Interviewer: Our target is an inorganic diphosphatase from Bacilli, possibly one domain of it, and the binder is a nanobody. The site is crowded with acidic side chains, with a few basic, polar and aromatic ones among them. What chemical problem does that pose? These are the starting sequences, each numbered straight along its chain.
Target: MSRLINVTIDRPIGYKNEQGTVYPINYGHVKNIIAGDGEEQDAYVISNTVNGPIESFEGVLIAIVKRHDDNETKWIISAPGETYTTEELSDKVHFIEQYFDTSIYLVD
Starting nanobody: QVQLQESGGGLVQAGGSLRLSCAASGRSLSRYAVGWFRQAPGKEREFVAAITKIRGRTYDADSVKGRFAISRDNAKNTVYLQMNSLKPEDTAVYYCAADINSSAARYPGLYDYWGQGTQVTVSS

Predicted structure:
């Protein structure tokens, strides 16, 4: 049984930055940063229970996005009981991750 | 919404130094990664340096390693780029940019907020 994780949304679905990048999924951070440099843990929210912008999400860690070229990781948080292939997750985060050398690892 | 204003640019002889400032208003920069980018005439915008939000970990482009240093003063809501041992090839407009998620450190298209730029010209 996976522990529940709270994501605070910083960029909701539909957010568009000054450079024209649009967020098609909710993106934010998790408090209580993993050891090391002390950065807040960034997270994508990917769930069939979420179709639009939200302010927060409670869910479980289902995958880790590892960036080889800038040594960062991102979490993917979903509702309990949801499963995805790495290809499905890759497509959903492509809008950002296309710019990085990225691997996605599912979490049991 | 954060607004960014660069300052400190100018004309300097090769081998000289400048310090650029990126002052923010509207919101605190303490929650943002801040990057410096530069663009010379006829060239694409190039990453220079970035500093992460909480612990202030820094990243530098190879072309400026050992010569430029990025730093943050959260009390003044300002990020600095100290530029030493300047070369003519450092001539460019320098921009600061802020990104709430450090995932955009090297890629300008992912930064949320940008300043207007400050010109640095290095004469031989």
């Amino acid at each position: 049984m996976s522990r529940l994780i709270n994501v605070t949304i910083d960029r909701p679905i539909g957010y568009k930055n000054e450079q024209g990048t649009v967020y098609p999924i909710n993106y934010g951070h998790v408090k209580n940063i993993i050891a090391g440099d002390g950065e807040e843990q960034d997270a994508y929210v990917i769930s069939n229970t979420v179709n639009g912008p939200i302010e927060s999400f409670e869910g479980v860690l289902i995958a880790i996005v590892k960036r080889h070229d800038d040594n960062e990781t991102k979490w993917i948080i979903s509702a309990p009981g949801e499963t995805y292939t790495t290809e499905e997750l890759s497509d959903k985060v492509h809008f950002i991750e296309q710019y990085f050398d990225t691997s996605i690892y599912l979490v049991d | 919404q954060v607004q960014l204003q660069e300052s400190g640019g100018g004309l300097v002889q090769a081998g000289g130094s400048l310090r650029l400032s990126c002052a923010a208003s509207g919101r605190s920069l303490s929650r943002y990664a801040v990057g410096w980018f530069r663009q010379a005439p006829g060239k694409e915008r190039e990453f220079v340096a970035a500093i992460t939000k909480i612990r202030g970990r820094t990243y530098d482009a190879d072309s400026v390693k050992g010569r430029f240093a990025i730093s943050r003063d959260n009390a003044k809501n300002t990020v600095y780029l100290q530029m030493n041992s300047l070369k003519p090839e450092d001539t460019a407009v320098y921009y600061c940019a802020a990104d709430i998620n450090s995932s955009a450190a090297r890629y300008p298209g992912l930064y949320d907020y940008w300043g207007q730029g400050t010109q640095v010209t290095v004469s031989s």

Designer: A binder has to answer several kinds of surface at once. The target's Glu39, Glu40 and Glu72 invite hydrogen bonds and positive charge, its Arg11 invites negative charge, and its Ile96, Tyr99 and Phe100 form a greasy patch. In the starting design, CDR1 and CDR2 face the Glu39 and Glu40 side, while the long CDR3 covers most of the rest. Everything here about structure and binding is computed, not measured in a laboratory.

Interviewer: Start in CDR3. Were the binder to carry S103R, how would it fare against the target relative to the working design?

Designer: Ser103 makes a hydrogen bond to the target's Arg67 through its backbone. The mutant is predicted to bind worse, so the working design stays as it is. The model gives no trustworthy placement for Arg103, so there are no new contacts to read. One plausible reason is charge: the substitution brings a positive side chain close to the target's own arginine.

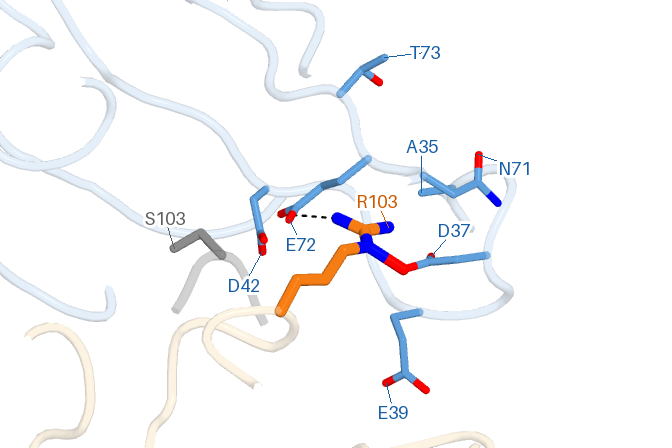
S103R, with the old side chain gray, the new one orange and target residues, including Glu39, Asp42 and Glu72, blue. These views use one predicted model apiece and draw its polar contacts as dashes; the text counts only contacts that most of the models share.

Interviewer: Could you check whether I100R, also in CDR3, gives the target a stronger partner than the working design?

Designer: Ile100 packs against the target's Asp10 and Arg11. The prediction is an equivalent partner, not a stronger one, and the substitution is not kept. The binder shifts in the model. Arg100 forms a salt bridge with Asp42 and its side chain bonds to the backbone of Glu40, while the binder's Lys53 gains a salt bridge with Glu72. Thr52 loses its hydrogen bond to Glu39. The new charge pairs probably make up for the lost packing.

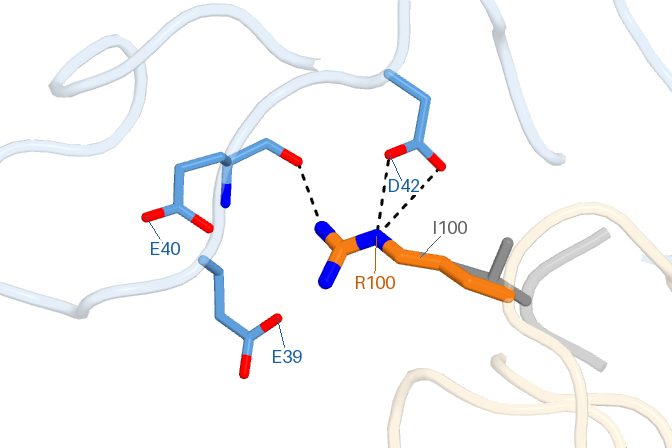
I100R, with the old binder laid onto the new pose, near the target's Glu39, Glu40 and Asp42.

Interviewer: A colleague thinks the R57E mutant, changed in CDR2, binds the target more poorly than the working design. Is that true?

Designer: Arg57 only grazes the target's Asp37, Asp70 and Asn71. No, predicted binding is comparable, and the working design is unchanged. Glu57 hydrogen-bonds to Asn71 and packs against it, while Thr52 again loses its bond to Glu39. Placing a negative charge near two aspartates sounds unfavorable, but the polar contact with Asn71 may compensate.

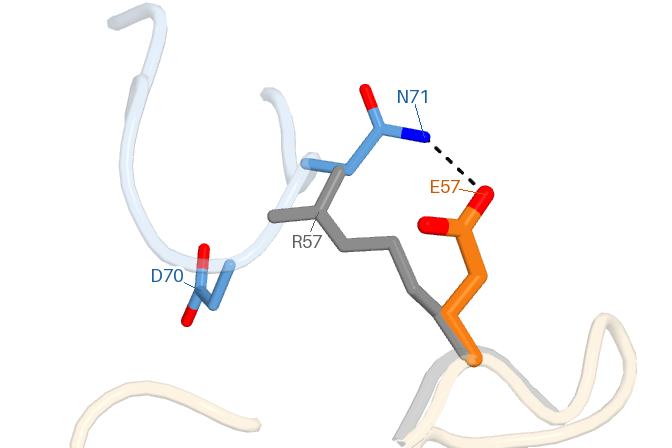
R57E, with the old binder laid onto the new pose, beside the target's Asp70 and Asn71.

Interviewer: Back to position 103. True or false: with S103G, the binder no longer binds the target as well as the working design.

Designer: The residue being replaced is the same Ser103, with its backbone hydrogen bond to Arg67. False; the mutant is predicted to bind about as well, though it doesn't replace the working design. Gly103 makes only slight contact with Arg67, Asp70 and Phe100, and the Thr52 bond to Glu39 is missing too. The contacts don't explain why losing both bonds costs so little.

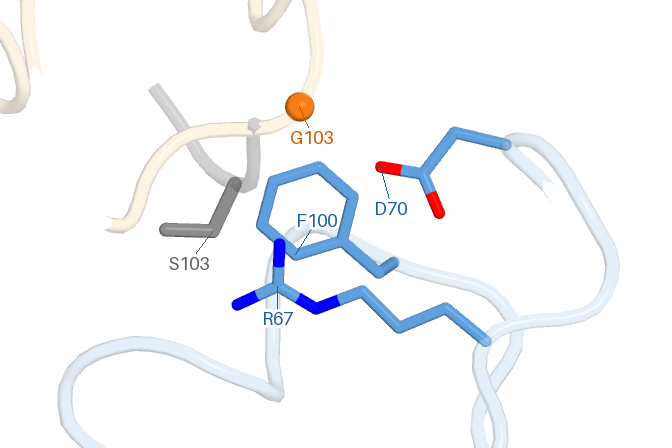
S103G, with the old binder laid onto the new pose, near the target's Arg67, Asp70 and Phe100.

Interviewer: Consider two CDR3 substitutions together, S102G and L110R. Do they raise, lower or preserve binding to the target?

Designer: Ser102 hydrogen-bonds to the target's Glu72, and Leu110 packs on Ile96, Tyr99 and Phe100. Together the substitutions are predicted to lower binding by a wide margin, so neither is kept. Neither new residue has a reliable placement. A charged arginine is a poor match for that greasy patch, which may be part of the trouble, but the pair can't tell us how much each change contributes.

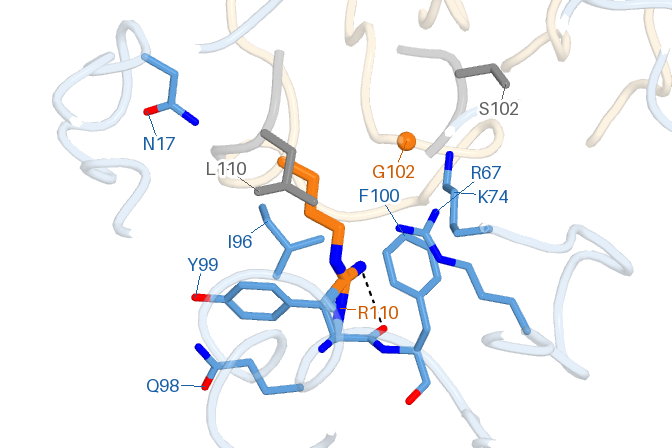
S102G and L110R, near target residues including Arg67, Ile96, Tyr99 and Phe100.

Interviewer: Which better describes the Y107L mutant, another CDR3 change: a stronger binder than the working design, or a weaker one?

Designer: Tyr107 packs against the target's Tyr99. The mutant is predicted to be the weaker binder, and Tyr107 stays. The model can't place Leu107 with confidence, so the contacts offer no explanation. Leucine is greasy too, so greasiness alone evidently doesn't secure this position.

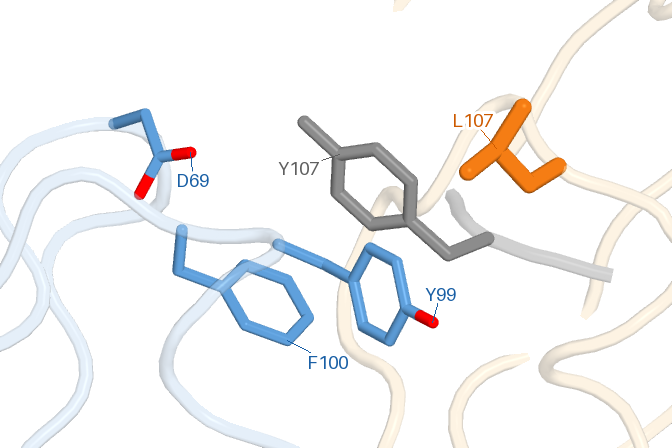
Y107L, beside the target's Asp69, Tyr99 and Phe100.

Interviewer: Then were the binder to carry Y107V at that same position, how would it fare?

Designer: It would replace the same tyrosine and its packing on Tyr99. This mutant is predicted to bind better, and it becomes the working design. Val107 still packs on Tyr99, even though Thr52 loses its hydrogen bond to Glu39. A small greasy side chain seems to suit the spot, but the contacts don't show why valine succeeds where leucine doesn't.

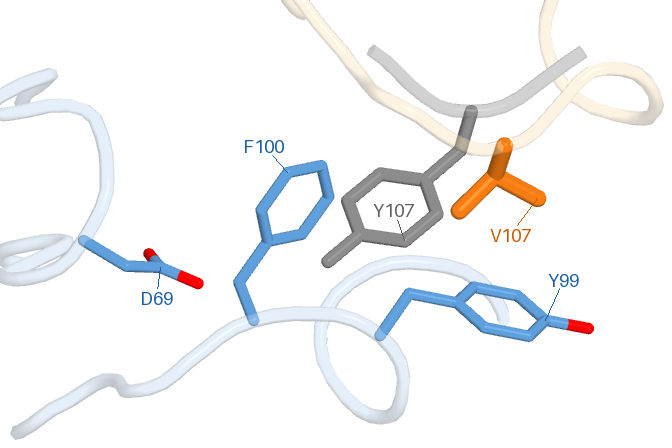
Y107V, beside the target's Asp69, Tyr99 and Phe100.

Interviewer: Now the far end of CDR3. Could you check whether D112L gives a stronger partner than this new working design?

Designer: Asp112 forms a salt bridge with the target's Arg11, hydrogen-bonds to Tyr15 and Asn17, and packs on Tyr15. No, the mutant is predicted to be a much weaker partner, and Asp112 remains. Leu112 gets no dependable placement. Leucine has neither the charge to pair with Arg11 nor the polarity to hydrogen-bond, which probably accounts for much of the loss.

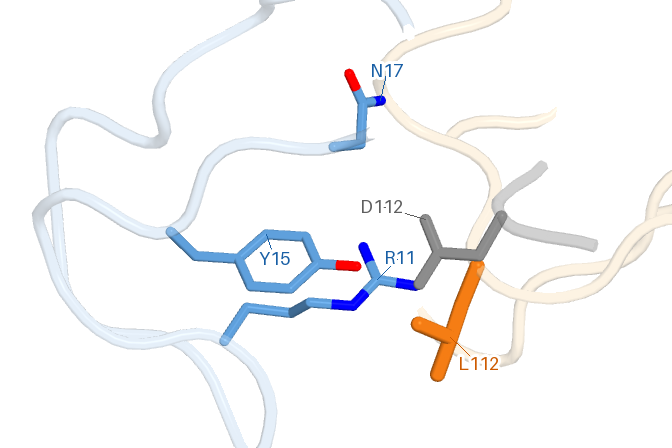
D112L, near the target's Arg11, Tyr15 and Asn17.

Interviewer: My colleague expects D112M to bind more poorly than the working design as well. Is that right?

Designer: The same aspartate contacts with Arg11, Tyr15 and Asn17 are at stake. Your colleague is right, according to the model: predicted binding is far worse, and the substitution is dropped. Met112 has no confident placement either. Like leucine, methionine is uncharged and can't replace the salt bridge.

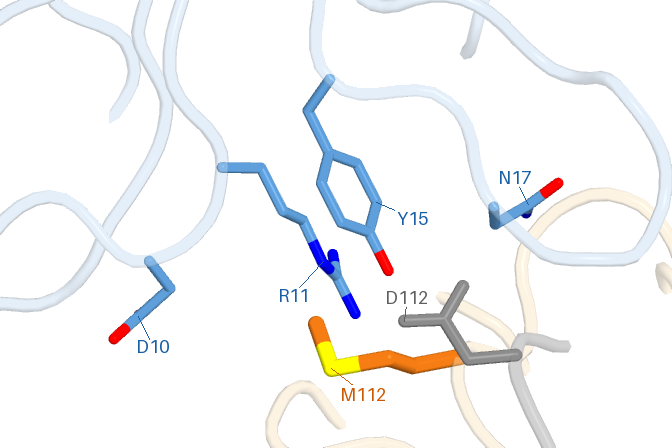
D112M, near the target's Asp10, Arg11, Tyr15 and Asn17.

Interviewer: True or false: with S102G and V107I together, the binder no longer binds the target as well as the working design.

Designer: Ser102 now makes only slight contact with the target's Asp42, Glu72 and Lys74, while Val107 packs on Tyr99. True; the pair is predicted to bind less well, and the working design keeps Ser102 and Val107. Neither replacement is placed reliably. With two changes at once, the loss can't be assigned to either.

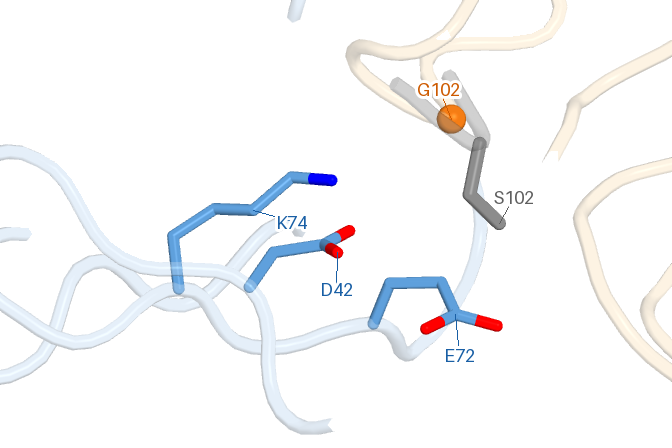
S102G, near the target's Asp42, Glu72 and Lys74.

Interviewer: Consider R55S in CDR2. Does it raise, lower or preserve binding?

Designer: Arg55 packs on the target's Glu39 and forms a salt bridge with it, so this substitution gives up a charge pair. Even so, it is predicted to raise binding by a large margin, and R55S joins Y107V in the working design. Ser55 hydrogen-bonds to Glu39 through both its backbone and its side chain, and packs on Gly38. Thr52 regains its bond to Glu39, and the backbone of Lys53 adds another. The smaller side chain probably lets more of the loop reach Glu39.

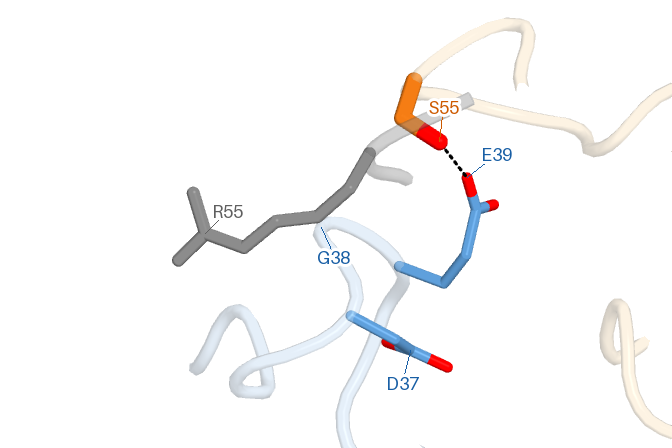
R55S, near the target's Asp37, Gly38 and Glu39.

Interviewer: Which better describes the mutant with G56L in CDR2 and G109P in CDR3: a stronger binder than the working design, or a weaker one?

Designer: Gly56 barely meets the target's Glu39. Gly109 hydrogen-bonds through its backbone to Asn17 and Thr21. The double mutant is predicted to be the stronger binder, and both substitutions are carried forward. Leu56 still has only slight contact with Glu39. Pro109 keeps both backbone bonds and adds packing on Tyr99, a plausible source of the gain, but the two changes were never separated.

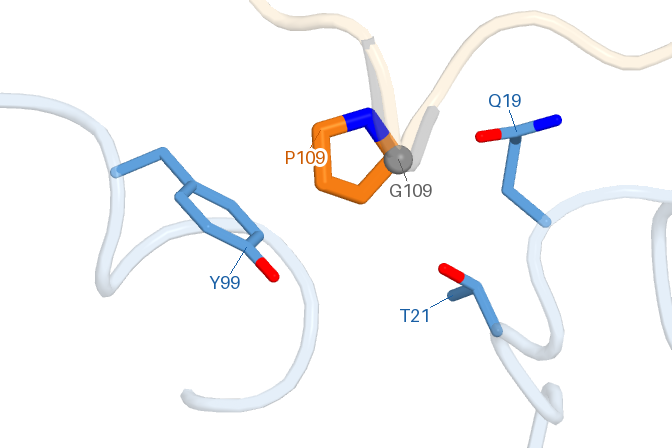
G109P, near the target's Gln19, Thr21 and Tyr99.

Interviewer: Were the binder to carry I54Y, beside Ser55 in CDR2, how would it fare?

Designer: Ile54 hydrogen-bonds to Glu39 through its backbone and packs on Glu39 and Glu40. The mutant is predicted to fare far worse, so Ile54 stays. Tyr54 keeps the backbone bond and the packing on Glu39, but not the packing on Glu40, and neighboring Ser55 loses its contacts with Gly38 and Glu39. The bulkier ring probably disturbs the close fit of this loop.

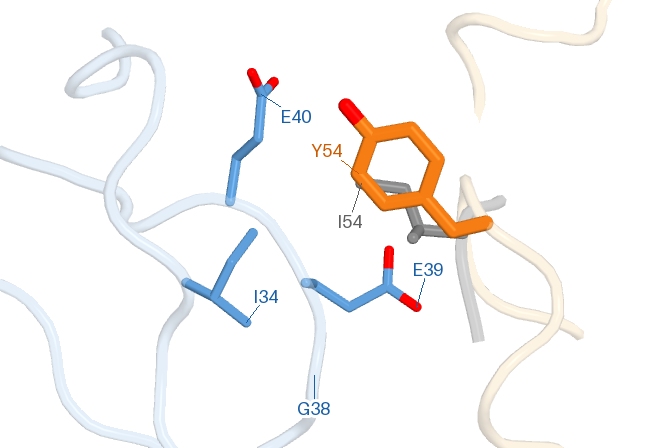
I54Y, near the target's Ile34, Gly38, Glu39 and Glu40.

Interviewer: Could you check whether D112N gives a stronger partner than the working design? It is close in size to the original.

Designer: Asp112 now has its salt bridge with Arg11 and a hydrogen bond to Tyr15. No, a much weaker partner is predicted, and the aspartate is retained. Asn112 keeps the Tyr15 bond, packs on Asn17 and bonds to the backbone of Glu18, but the salt bridge is gone. Nearby, Asn101 swaps its bonds to Asp10 and Arg11 for one to Tyr27, and Trp114 loses a backbone bond to Glu18. Since size and polarity are similar, the missing negative charge is the likeliest cause.

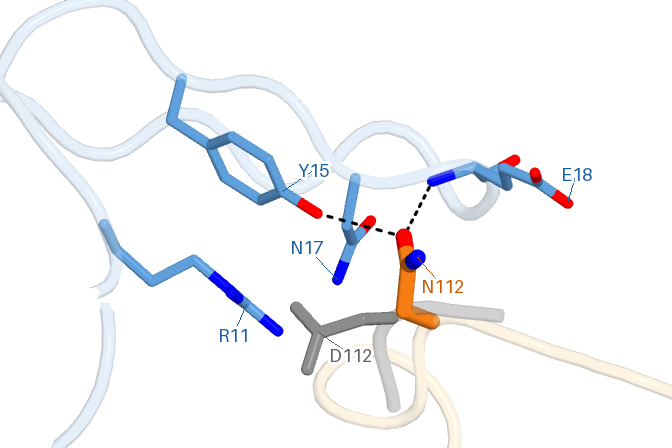
D112N, near the target's Arg11, Tyr15, Asn17 and Glu18.

Interviewer: My colleague thinks S102Q binds more poorly than the working design. Do you agree?

Designer: In the current pose, Ser102 hydrogen-bonds to Glu39 and packs on it. Yes, the model sides with your colleague: binding is predicted to be worse, and Ser102 stays. Gln102 still packs on Glu39 but loses the hydrogen bond, while Asn101 gains packing on Arg11. Glutamine is polar too, so its greater size may be what spoils the fit.

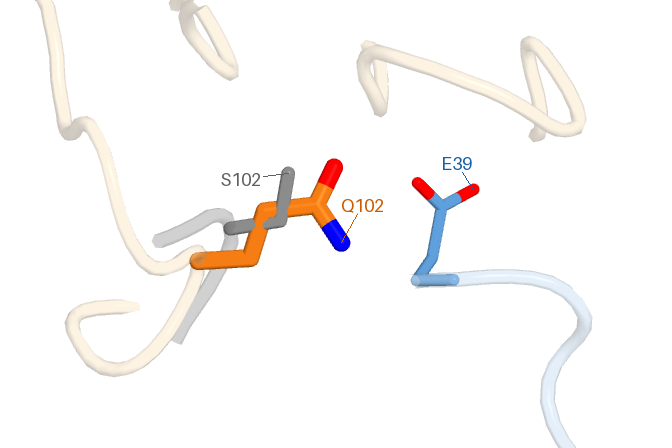
S102Q, beside the target's Glu39.

Interviewer: True or false: with S103G and P108F together, the binder no longer binds as well as the working design.

Designer: Ser103 has its backbone bond to Arg67, and Pro108 just touches the target's Gln19. True; predicted binding is far worse, and both substitutions are rejected. Gly103 only brushes Glu72, and Phe108 touches Gln19 as lightly as proline did. Asp99 loses its salt bridge with Arg11, and Asn101 its bonds to Asp10 and Arg11, while Asp112 gains packing on Tyr15. S103G alone was neutral in the starting design, which casts suspicion on P108F without proving it.

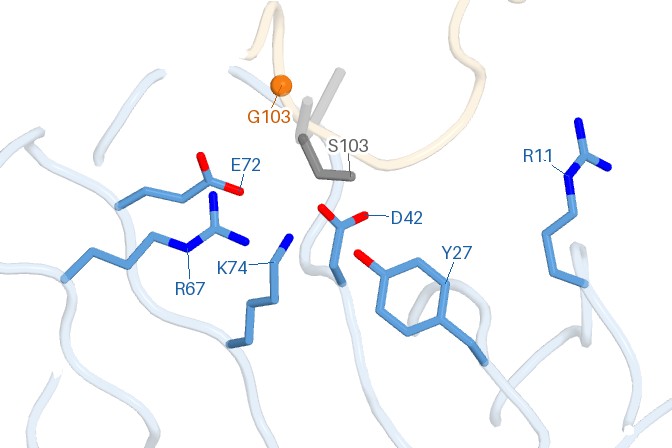
S103G, near target residues including Arg11, Tyr27, Arg67 and Glu72.

Interviewer: Consider P108N by itself. Does it raise, lower or preserve binding?

Designer: It replaces the same proline, with its light touch on Gln19. The substitution is predicted to lower binding greatly, so Pro108 remains. Asn108 touches Gln19 just as lightly. Elsewhere, Arg106 gains a salt bridge with Asp70, and Ser103 loses its backbone bond to Arg67. The direct contacts at position 108 don't explain so large a drop.

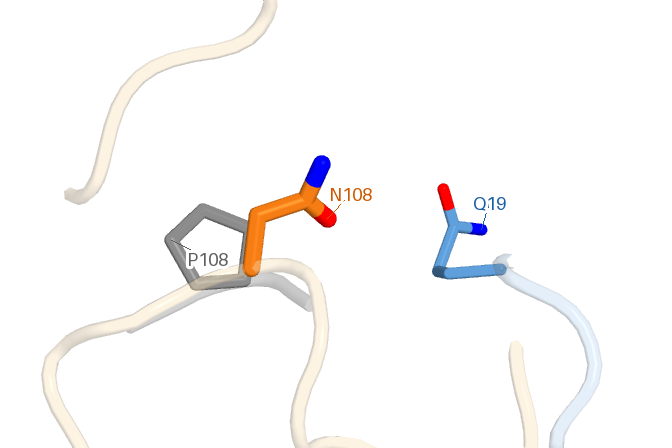
P108N, beside the target's Gln19.

Interviewer: Which better describes the mutant with I100Y and Y111H, both in CDR3: a stronger binder than the working design, or a weaker one?

Designer: Ile100 packs on Asp10 and Arg11, and Tyr111 lightly touches Asn17 and Gln19. The mutant is predicted to be much the weaker binder, and neither substitution is adopted. The model places neither new side chain with confidence, so it offers no contact-based reason and no way to divide the blame.

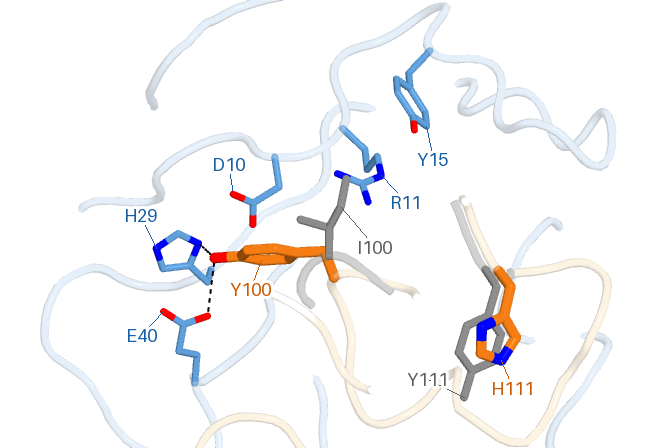
I100Y and Y111H, near target residues including Asp10, Arg11, Tyr15 and Glu40.

Interviewer: Which design, then, is the overall best?

Designer: The one carrying Y107V, R55S, G56L and G109P. It is predicted to bind far better than the starting nanobody, and its modelled interface is confident.
Final nanobody: QVQLQESGGGLVQAGGSLRLSCAASGRSLSRYAVGWFRQAPGKEREFVAAITKISLRTYDADSVKGRFAISRDNAKNTVYLQMNSLKPEDTAVYYCAADINSSAARVPPLYDYWGQGTQVTVSS

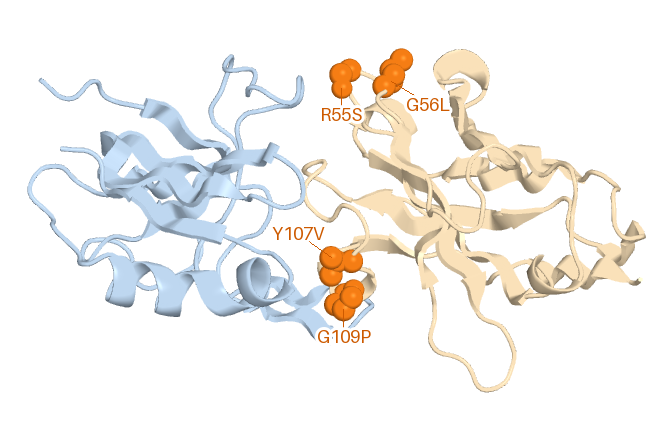
The whole final complex, with the target pale blue, the binder pale orange and the side chains that differ from the start shown as orange spheres.

Interviewer: What does this target want from a binder?

Designer: The predictions favor a negative charge at position 112, facing Arg11: leucine, methionine and even asparagine all cost a great deal there. In CDR2, they favor a compact loop around Glu39, with small, polar Ser55 beside greasy Ile54 and no bulky ring at 54. Against Tyr99 and its neighbors, they favor Val107 and Leu110. Leucine at 107 does worse, while isoleucine at 107 and arginine at 110 appear only in losing pairs.

Small Ser102 is preferred to glutamine. Ser103 works through its backbone, so glycine is tolerated in the starting design, but arginine is best avoided. Pro108 is worth keeping despite its faint contact. Pro109 and Leu56 are favored as a pair, with their separate shares unknown. Position 57 tolerated a charge reversal in the starting design, and position 100 accepted arginine there. The broader lesson is to match each patch's charge, size and greasiness, and not to assume that one more salt bridge beats a close fit.